The target was an acyl-CoA dehydrogenase family protein from Sphingobium.

Target sequence: MASQPLSRDATTPSPPPPVSADLLDRITRQLAETAEHYDRSGEFPRANFDLLAREGLIGLTVPRDLGGRGAALSEAIRVLGAVAKGEPSTALILFMTYHYHATPARARNWPQSIYERLAREAVA

Starting nanobody, numbered sequentially along the chain: QVQLQESGGGLVQAGDSLRLSCTTSGSTSDIVNMGWFRQAPGEEREFGASIYDGGITNYADSVKGRFTISRDNAKNTVYLQMNSLKAEDTAVYYCAAEDVETALFFGYFAYWGQGTQVTVSS

Backbone model:
């Protein structure tokens, strides 16, 4: 398979390295440890998001010129799959976050009420 | 709530090194990502480097290999070590930070310092 030529626009950022399979396996296992608790309680899974944030996975789809990882859809789906295997409600919220971050502000379709509810649950 | 204070900017010669510091205060327990952006005159602000609470670092291609970001949690301080400085590194450097909730729901890097000038002369 031929590599992509370097003659394109010199300002184009390098693609990020993929999230490692070992990290994703660890994420799945760690989230699974408390999944029954969150399922029974309905509590916002704050510790799961703390873990994801430490590993740089919240900003996965944020454009690189804004300090994010700029990951493509296929990478986002791969990460979401690993998160969902561990704890599905975390994956649902993360999916919404990835969509929000990847969408330019003028094109966003997320209902404002969903953002407000998720923000209230995160601070509680 | 969260306040960021940069220091360490100044005028240096090409090839020199400089270390920037950013100290956080206020409600800092939830800060999970800190980084540095820069803005040259007449240009848009651009990402430089960031460090996550778990130690993962991210660098713009233009600074990779020359700049190193690090964190001292005991001092609530993030450092940007800038080596082999070039004239094109001349910019105002801004410290930025985020907590989990701002990253999830409101925007990436919600907290910003006032900036510190770095000028690299040839």
């Amino acid at each position: 398979m031929a590599s992509q030529p370097l003659s394109r626009d010199a300002t184009t950022p390098s693609p990020p390295p993929p999230v490692s399979a070992d990290l994703l396996d660890r994420i799945t296992r760690q989230l699974a440890e408390t999944a029954e608790h969150y399922d029974r309680s309905g509590e916002f899974p704050r510790a799961n998001f703390d873990l994801l944030a430490r590993e740089g996975l919240i900003g996965l789809t944020v454009p690189r010129d804004l300090g994010g990882r700029g990951a493509a859809l296929s990478e986002a789906i791969r990460v979401l799959g690993a998160v969902a295997k561990g704890e599905p409600s975390t994956a649902l919220i993360l999916f919404m976050t990835y969509h929000y971050h990847a969408t330019p502000a003028r094109a966003r379709n997320w209902p404002q009420s969903i953002y407000e509810r998720l923000a209230r649950e995160a601070v509680a | 709530q969260v306040q960021l204070q940069e220091s360490g900017g100044g005028l240096v010669q090409a090839g020199d090194s400089l270390r920037l510091s950013c100290t956080t205060s206020g409600s800092t327990s939830d800060i999970v990502n800190m980084g540095w952006f820069r803005q040259a005159p007449g240009e848009e602000r651009e990402f430089g480097a960031s460090i996550y609470d778990g130690g993962i670092t991210n660098y713009a291609d233009s600074v990779k290999g020359r700049f190193t970001i690090s964190r001292d949690n005991a001092k609530n301080t993030v450092y940007l070590q800038m080596n082999s400085l070039k004239a094109e590194d001349t910019a105002v450097y801004y410290c930025a930070a985020e907590d989990v909730e701002t990253a999830l729901f409101f925007g990436y890097f919600a907290y910003w310092g006032q900036g510190t000038q770095v000028t690299v002369s040839s």

All structures and outcomes described here were predicted by computation, not measured.

The first variant carried V100F, at a CDR3 valine that rested against target Phe49 and Asp50. The prediction was that it greatly weakened binding relative to the starting design, which remained the reference. No reliable binding arrangement emerged, perhaps because the loop as it stood could not accommodate the ring.

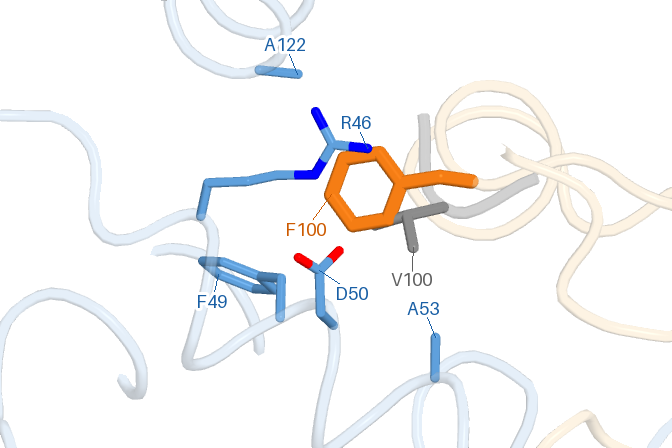
V100F near target Arg46, Phe49 and Asp50, with the old side chain gray, the new one orange and target residues blue. In every panel, a dashed line is a polar contact in that particular model; the description keeps to bonds found in a majority of the models.

In V100F/F106L/Y108G, the same substitution was joined by two at CDR3 residues that only grazed the target, Phe106 at target Tyr100 and Ala119, and Tyr108 at target Leu66. With all three, affinity was expected to stay about level, and the reference was kept. Binder Phe100 now lay against target Phe44, Arg46, Phe49 and Ile58. One or both accompanying substitutions may have let the loop seat the ring.

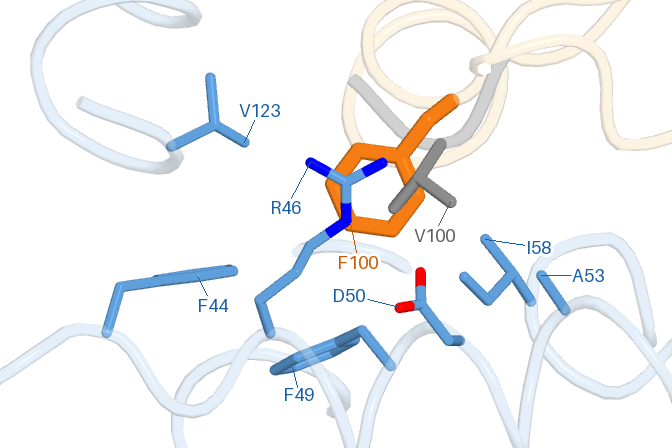
V100F among target Phe44, Arg46, Phe49 and Ile58.

The binder was next altered by V32I, at a CDR1 valine touching target Ala53. Its modelled grip loosened. Isoleucine reached the same alanine and nothing more, so the added bulk may simply have crowded the contact.

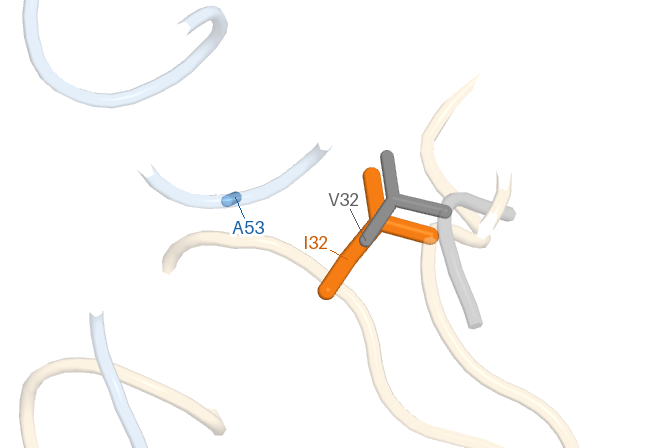
V32I beside target Ala53.

Y52F/F105Y/Y108N changed the CDR2 tyrosine lying on target Gly56, the CDR3 phenylalanine set among target Tyr115, Leu118, Ala119 and Ala122, and the binder's peripheral Tyr108. As far as predicted binding went, the combination was strongly detrimental. The binder could not be placed with confidence, and no one substitution could be blamed.

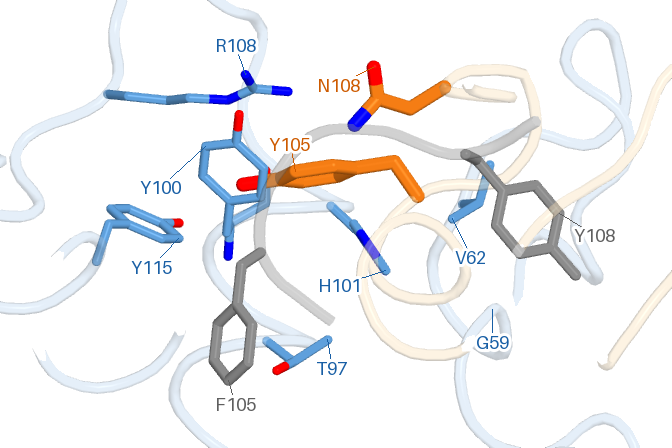
F105Y/Y108N laid onto the reference pose, near target Tyr100, His101, Arg108 and Tyr115.

I56E replaced a CDR2 isoleucine that leaned on target Glu55. Its computed effect on binding was very unfavorable. No dependable complex was obtained, and repulsion between the two glutamates was a plausible cause.

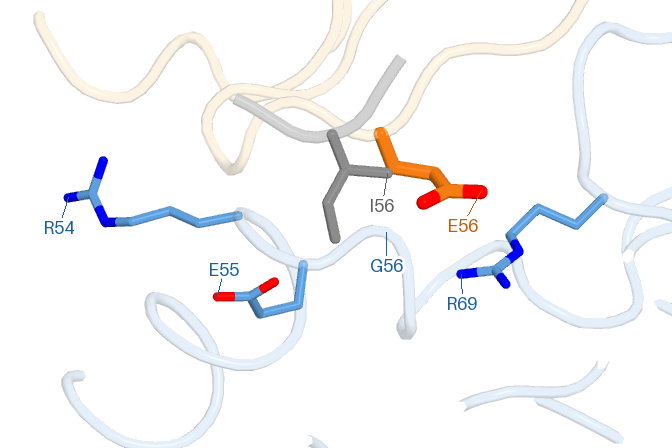
I56E near target Arg54, Glu55, Gly56 and Arg69.

Y52I/I56V/V100G shrank three binder side chains, which had met target Gly56, Glu55, and Phe49 with Asp50, respectively. Binding was predicted to weaken sharply. The variant found no well-defined position, possibly because too much packing surface was removed at once.

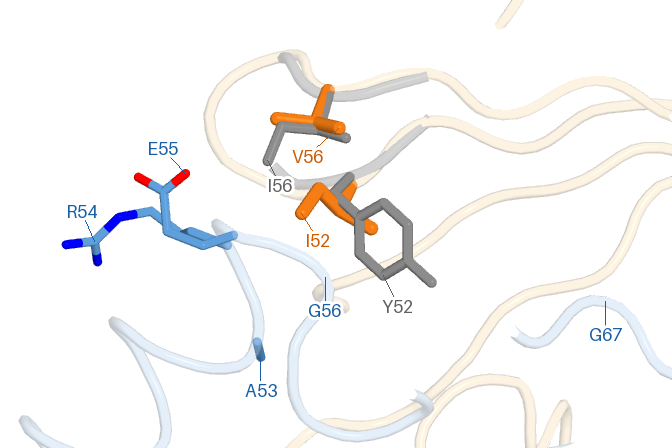
Y52I/I56V superimposed on the reference pose, with target Ala53, Arg54, Glu55 and Gly56.

D53Y/G54E/F105Y combined the change at binder Phe105 with two in CDR2, where Asp53 lay against target Arg54 and Gly54 formed a backbone-to-backbone hydrogen bond with it. With these substitutions, affinity was expected to fall steeply. No credible binding mode remained. Losing glycine may have strained the loop, although its share was not isolated.

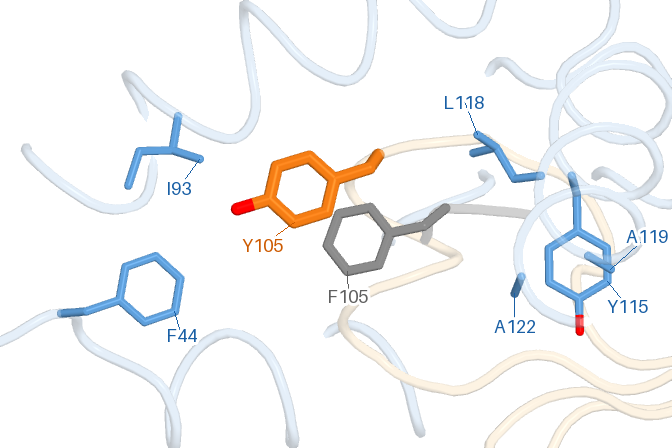
F105Y with target Tyr115, Leu118, Ala119 and Ala122.

F109T altered a CDR3 phenylalanine that only brushed target Leu66 and Gly67. The binder's predicted hold slackened, and its placement became uncertain. Such light contacts hardly explained the loss; the ring may instead have supported the binder's own loop.

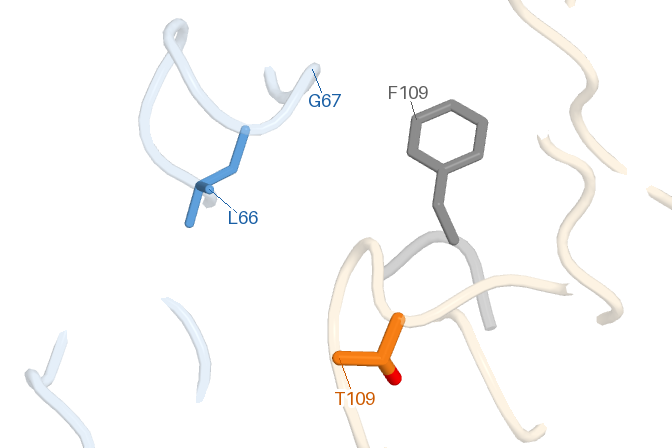
F109T laid onto the reference pose, beside target Leu66 and Gly67.

Y52W/D53S/Y108D replaced binder residues that had met target Gly56, Arg54 and, faintly, Leu66. For modelled binding, the set was beneficial, and this variant became the reference. Binder Trp52 spread across target Ala53, Gly56 and Ile58, while Ser53 made only light contact and Asp108 none that persisted. The broader ring plausibly covered this patch better, but the gain belonged to the three substitutions together.

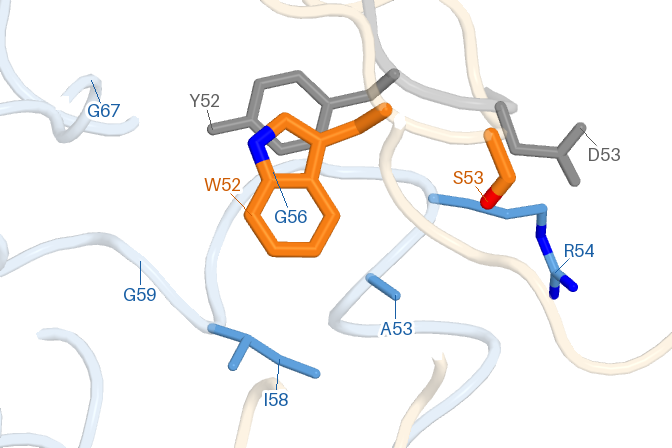
Y52W/D53S near target Ala53, Arg54, Gly56 and Ile58.

V100F was then made in the new reference, where the valine only skimmed target Phe49 and Asp50. Its predicted effect on binding was favorable, and it was carried forward. The ring settled among target Phe44, Arg46, Phe49 and Ala122. Binder Glu101 lost a salt bridge to target Arg46 but gained a hydrogen bond to target Tyr115, and binder Phe105 gained a backbone hydrogen bond to target Trp110.

An aromatic ring appeared to suit this largely nonpolar site, but only in some backgrounds. Both variants that tolerated it lacked binder Tyr108, which suggested, without proving, that the tyrosine had hindered the necessary loop arrangement.

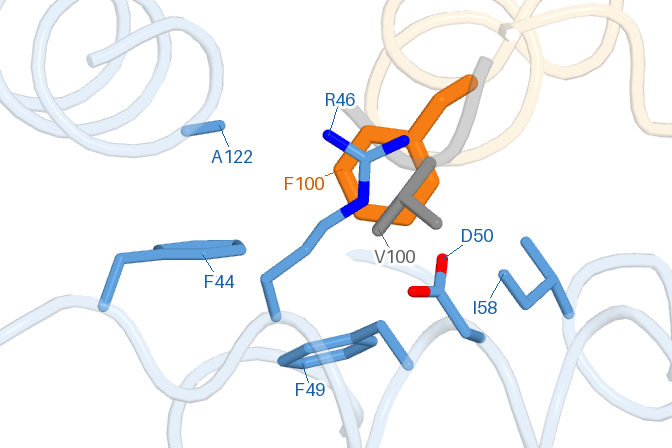
V100F among target Phe44, Arg46, Phe49 and Ala122.

F105G removed the binder ring that lay against target Trp110, Tyr115, Leu118 and Ala119. The prediction was of much weaker binding. The binder shifted, its Gly105 made a backbone hydrogen bond to target His101, and its Glu101 lost the bond to target Tyr115. The ring had probably served as a hydrophobic anchor for CDR3.

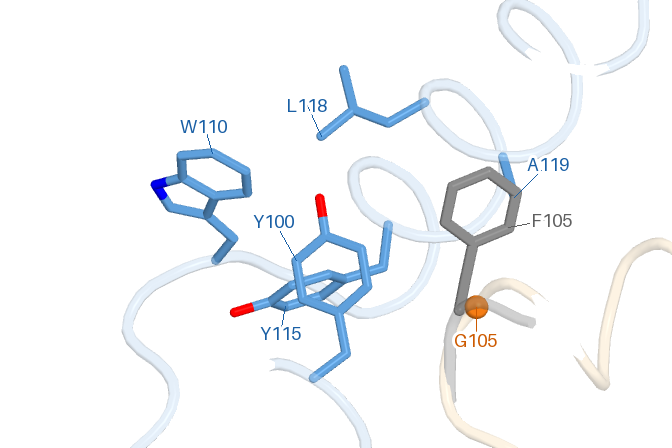
F105G with target Trp110, Tyr115, Leu118 and Ala119.

L104M exchanged a CDR3 leucine that contacted target Phe44, Phe49 and Thr97, with a backbone hydrogen bond to the last. With methionine there, affinity was expected to decrease. The hydrogen bond survived, but the side chain now met target Phe49 and Ile58. Branched leucine seemingly fitted the site better than a flexible chain of similar size.

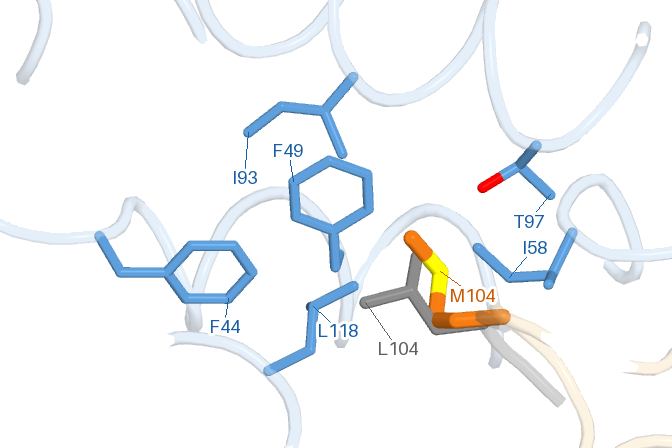
L104M near target Phe44, Phe49, Ile58 and Thr97.

W52V/A103Y/F106T altered the binder tryptophan covering target Ala53, Gly56, Ile58 and Gly59, and two CDR3 residues with backbone hydrogen bonds to target His101 and Arg108. The computed grip loosened greatly. Binder Val52 reached only target Gly56, and the backbone bond to target Arg54 was lost, although binder Tyr103 picked up target Ile58 and Gly59. Those new contacts apparently could not offset the combined losses.

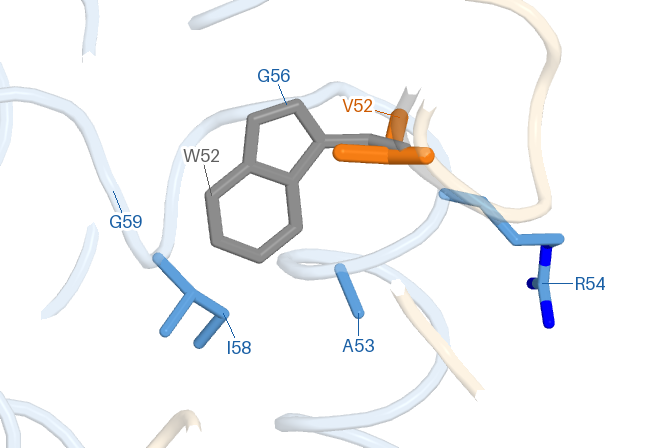
W52V with target Ala53, Gly56, Ile58 and Gly59.

G107T added a side chain to a CDR3 glycine whose backbone bonded to target His101. In terms of predicted binding, it was highly detrimental. Threonine pressed against target Tyr100 and His101, while the loop lost hydrogen bonds to target Tyr115 and Trp110 and a contact with target Phe44. A branched residue here probably pushed its neighbors out of place.

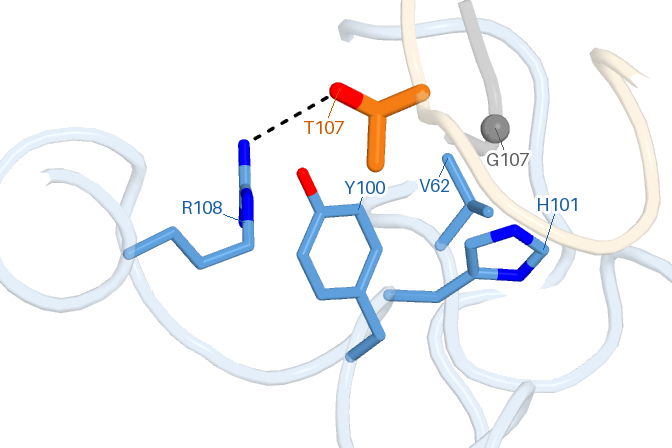
G107T near target Val62, Tyr100, His101 and Arg108.

S53N changed a CDR2 serine in glancing contact with target Ala53 and Arg54. The modelled effect on binding was about neutral, and the reference kept its serine. Asparagine bonded to the backbone of target Arg54, but binder Gly54 lost its own bond to that residue, so one interaction may merely have replaced another.

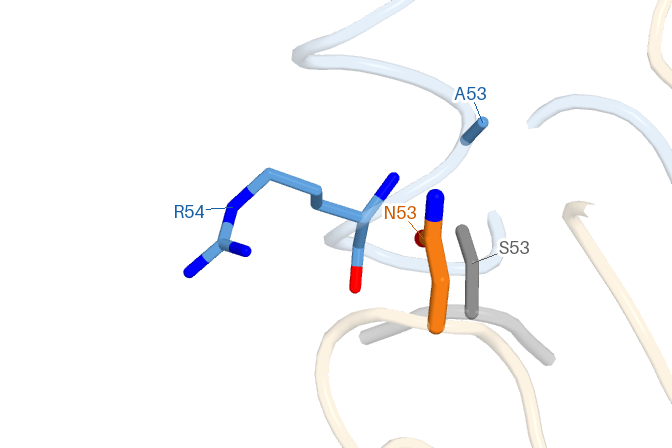
S53N beside target Ala53 and Arg54.

L104D placed aspartate where the binder's leucine sat among target Phe44, Phe49 and Thr97. It was predicted to weaken binding severely. No convincing complex resulted, consistent with the cost of burying a charge beside aromatic rings.

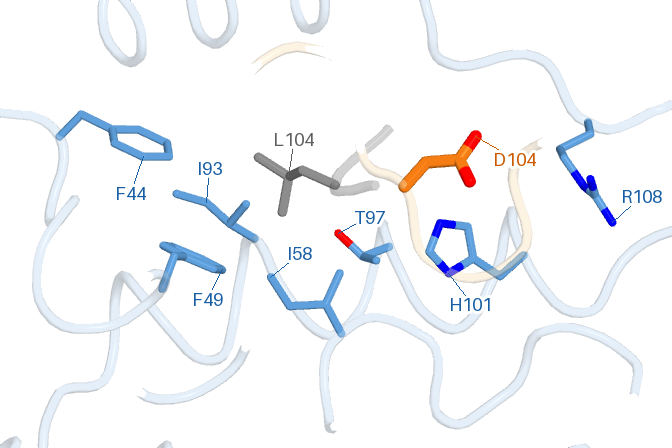
L104D overlaid on the reference pose, among target Phe44, Phe49, Ile58 and Thr97.

S50K/F105Y/G107Q changed a binder serine that grazed target Gly67, the phenylalanine against target Trp110 and Tyr115, and the glycine bonded to target His101. In this case, affinity was expected to drop substantially. Binder Lys50 bonded to the backbone of target Gly67, and Gln107 met target Val62 and His101, but binder Tyr105 left the site the phenylalanine had filled. Its hydroxyl, or the bulk at binder position 107, may have dislodged it.

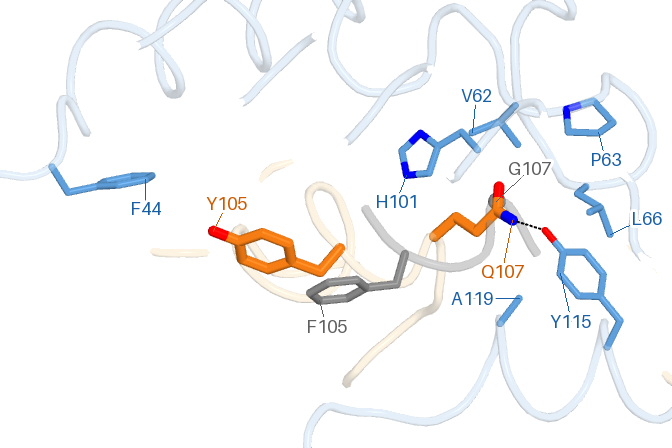
F105Y/G107Q near target Phe44, Val62, His101 and Tyr115.

G54T altered the CDR2 glycine whose backbone paired with that of target Arg54. The binder's predicted grip became far looser, and it could no longer be reliably positioned. The loop probably needed either the small size of glycine or its unusual backbone freedom.

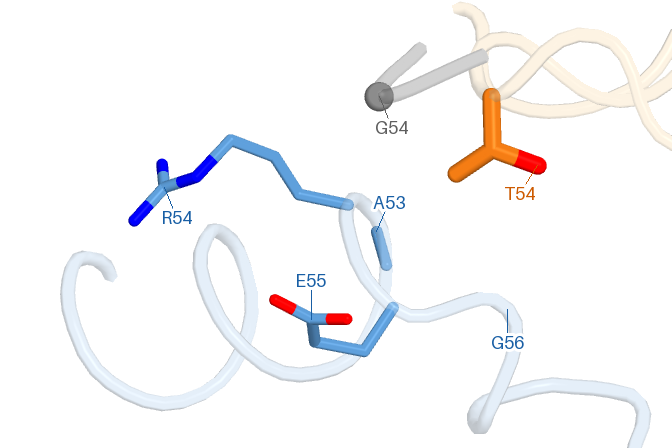
G54T with target Ala53, Arg54, Glu55 and Gly56.

The best design overall carried Y52W/D53S/V100F/Y108D and was predicted to bind far better than the starting nanobody.

Final sequence: QVQLQESGGGLVQAGDSLRLSCTTSGSTSDIVNMGWFRQAPGEEREFGASIWSGGITNYADSVKGRFTISRDNAKNTVYLQMNSLKAEDTAVYYCAAEDFETALFFGDFAYWGQGTQVTVSS

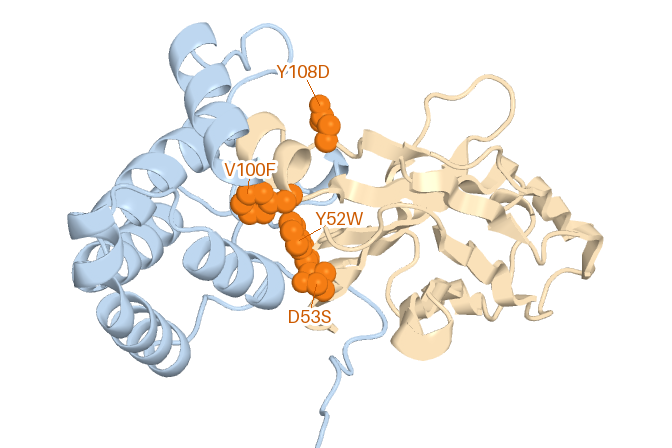
The whole final complex, with the target pale blue, the binder pale orange and side chains that differ from the start as orange spheres.

The predictions favored a binder whose CDR3 presented well-fitted hydrophobic side chains: Phe100 and Leu104 against target Phe44 and Phe49, and Phe105 against target Trp110, Tyr115, Leu118 and Ala119. Hydrogen bonds from this loop, mostly through its backbone, accompanied the packing. In CDR2, they favored a broad aromatic Trp52 over target Ala53, Gly56, Ile58 and Gly59, and a nonpolar Ile56 beside target Glu55, while position 53 accepted serine or asparagine. Binder Phe100 improved on the reference only once Y52W/D53S/Y108D was present, so these substitutions were best treated as a set, in which Asp108 ultimately formed a salt bridge with target Arg108.

The predictions disfavored side chains at binder Gly54 and Gly107, acidic residues at binder positions 56 and 104, and removal of the rings at 105 and 109. Every variant containing F105Y also fared badly, although that substitution was never tested alone. Even the conservative V32I and L104M lowered modelled binding, suggesting that this target rewarded shape as well as hydrophobicity.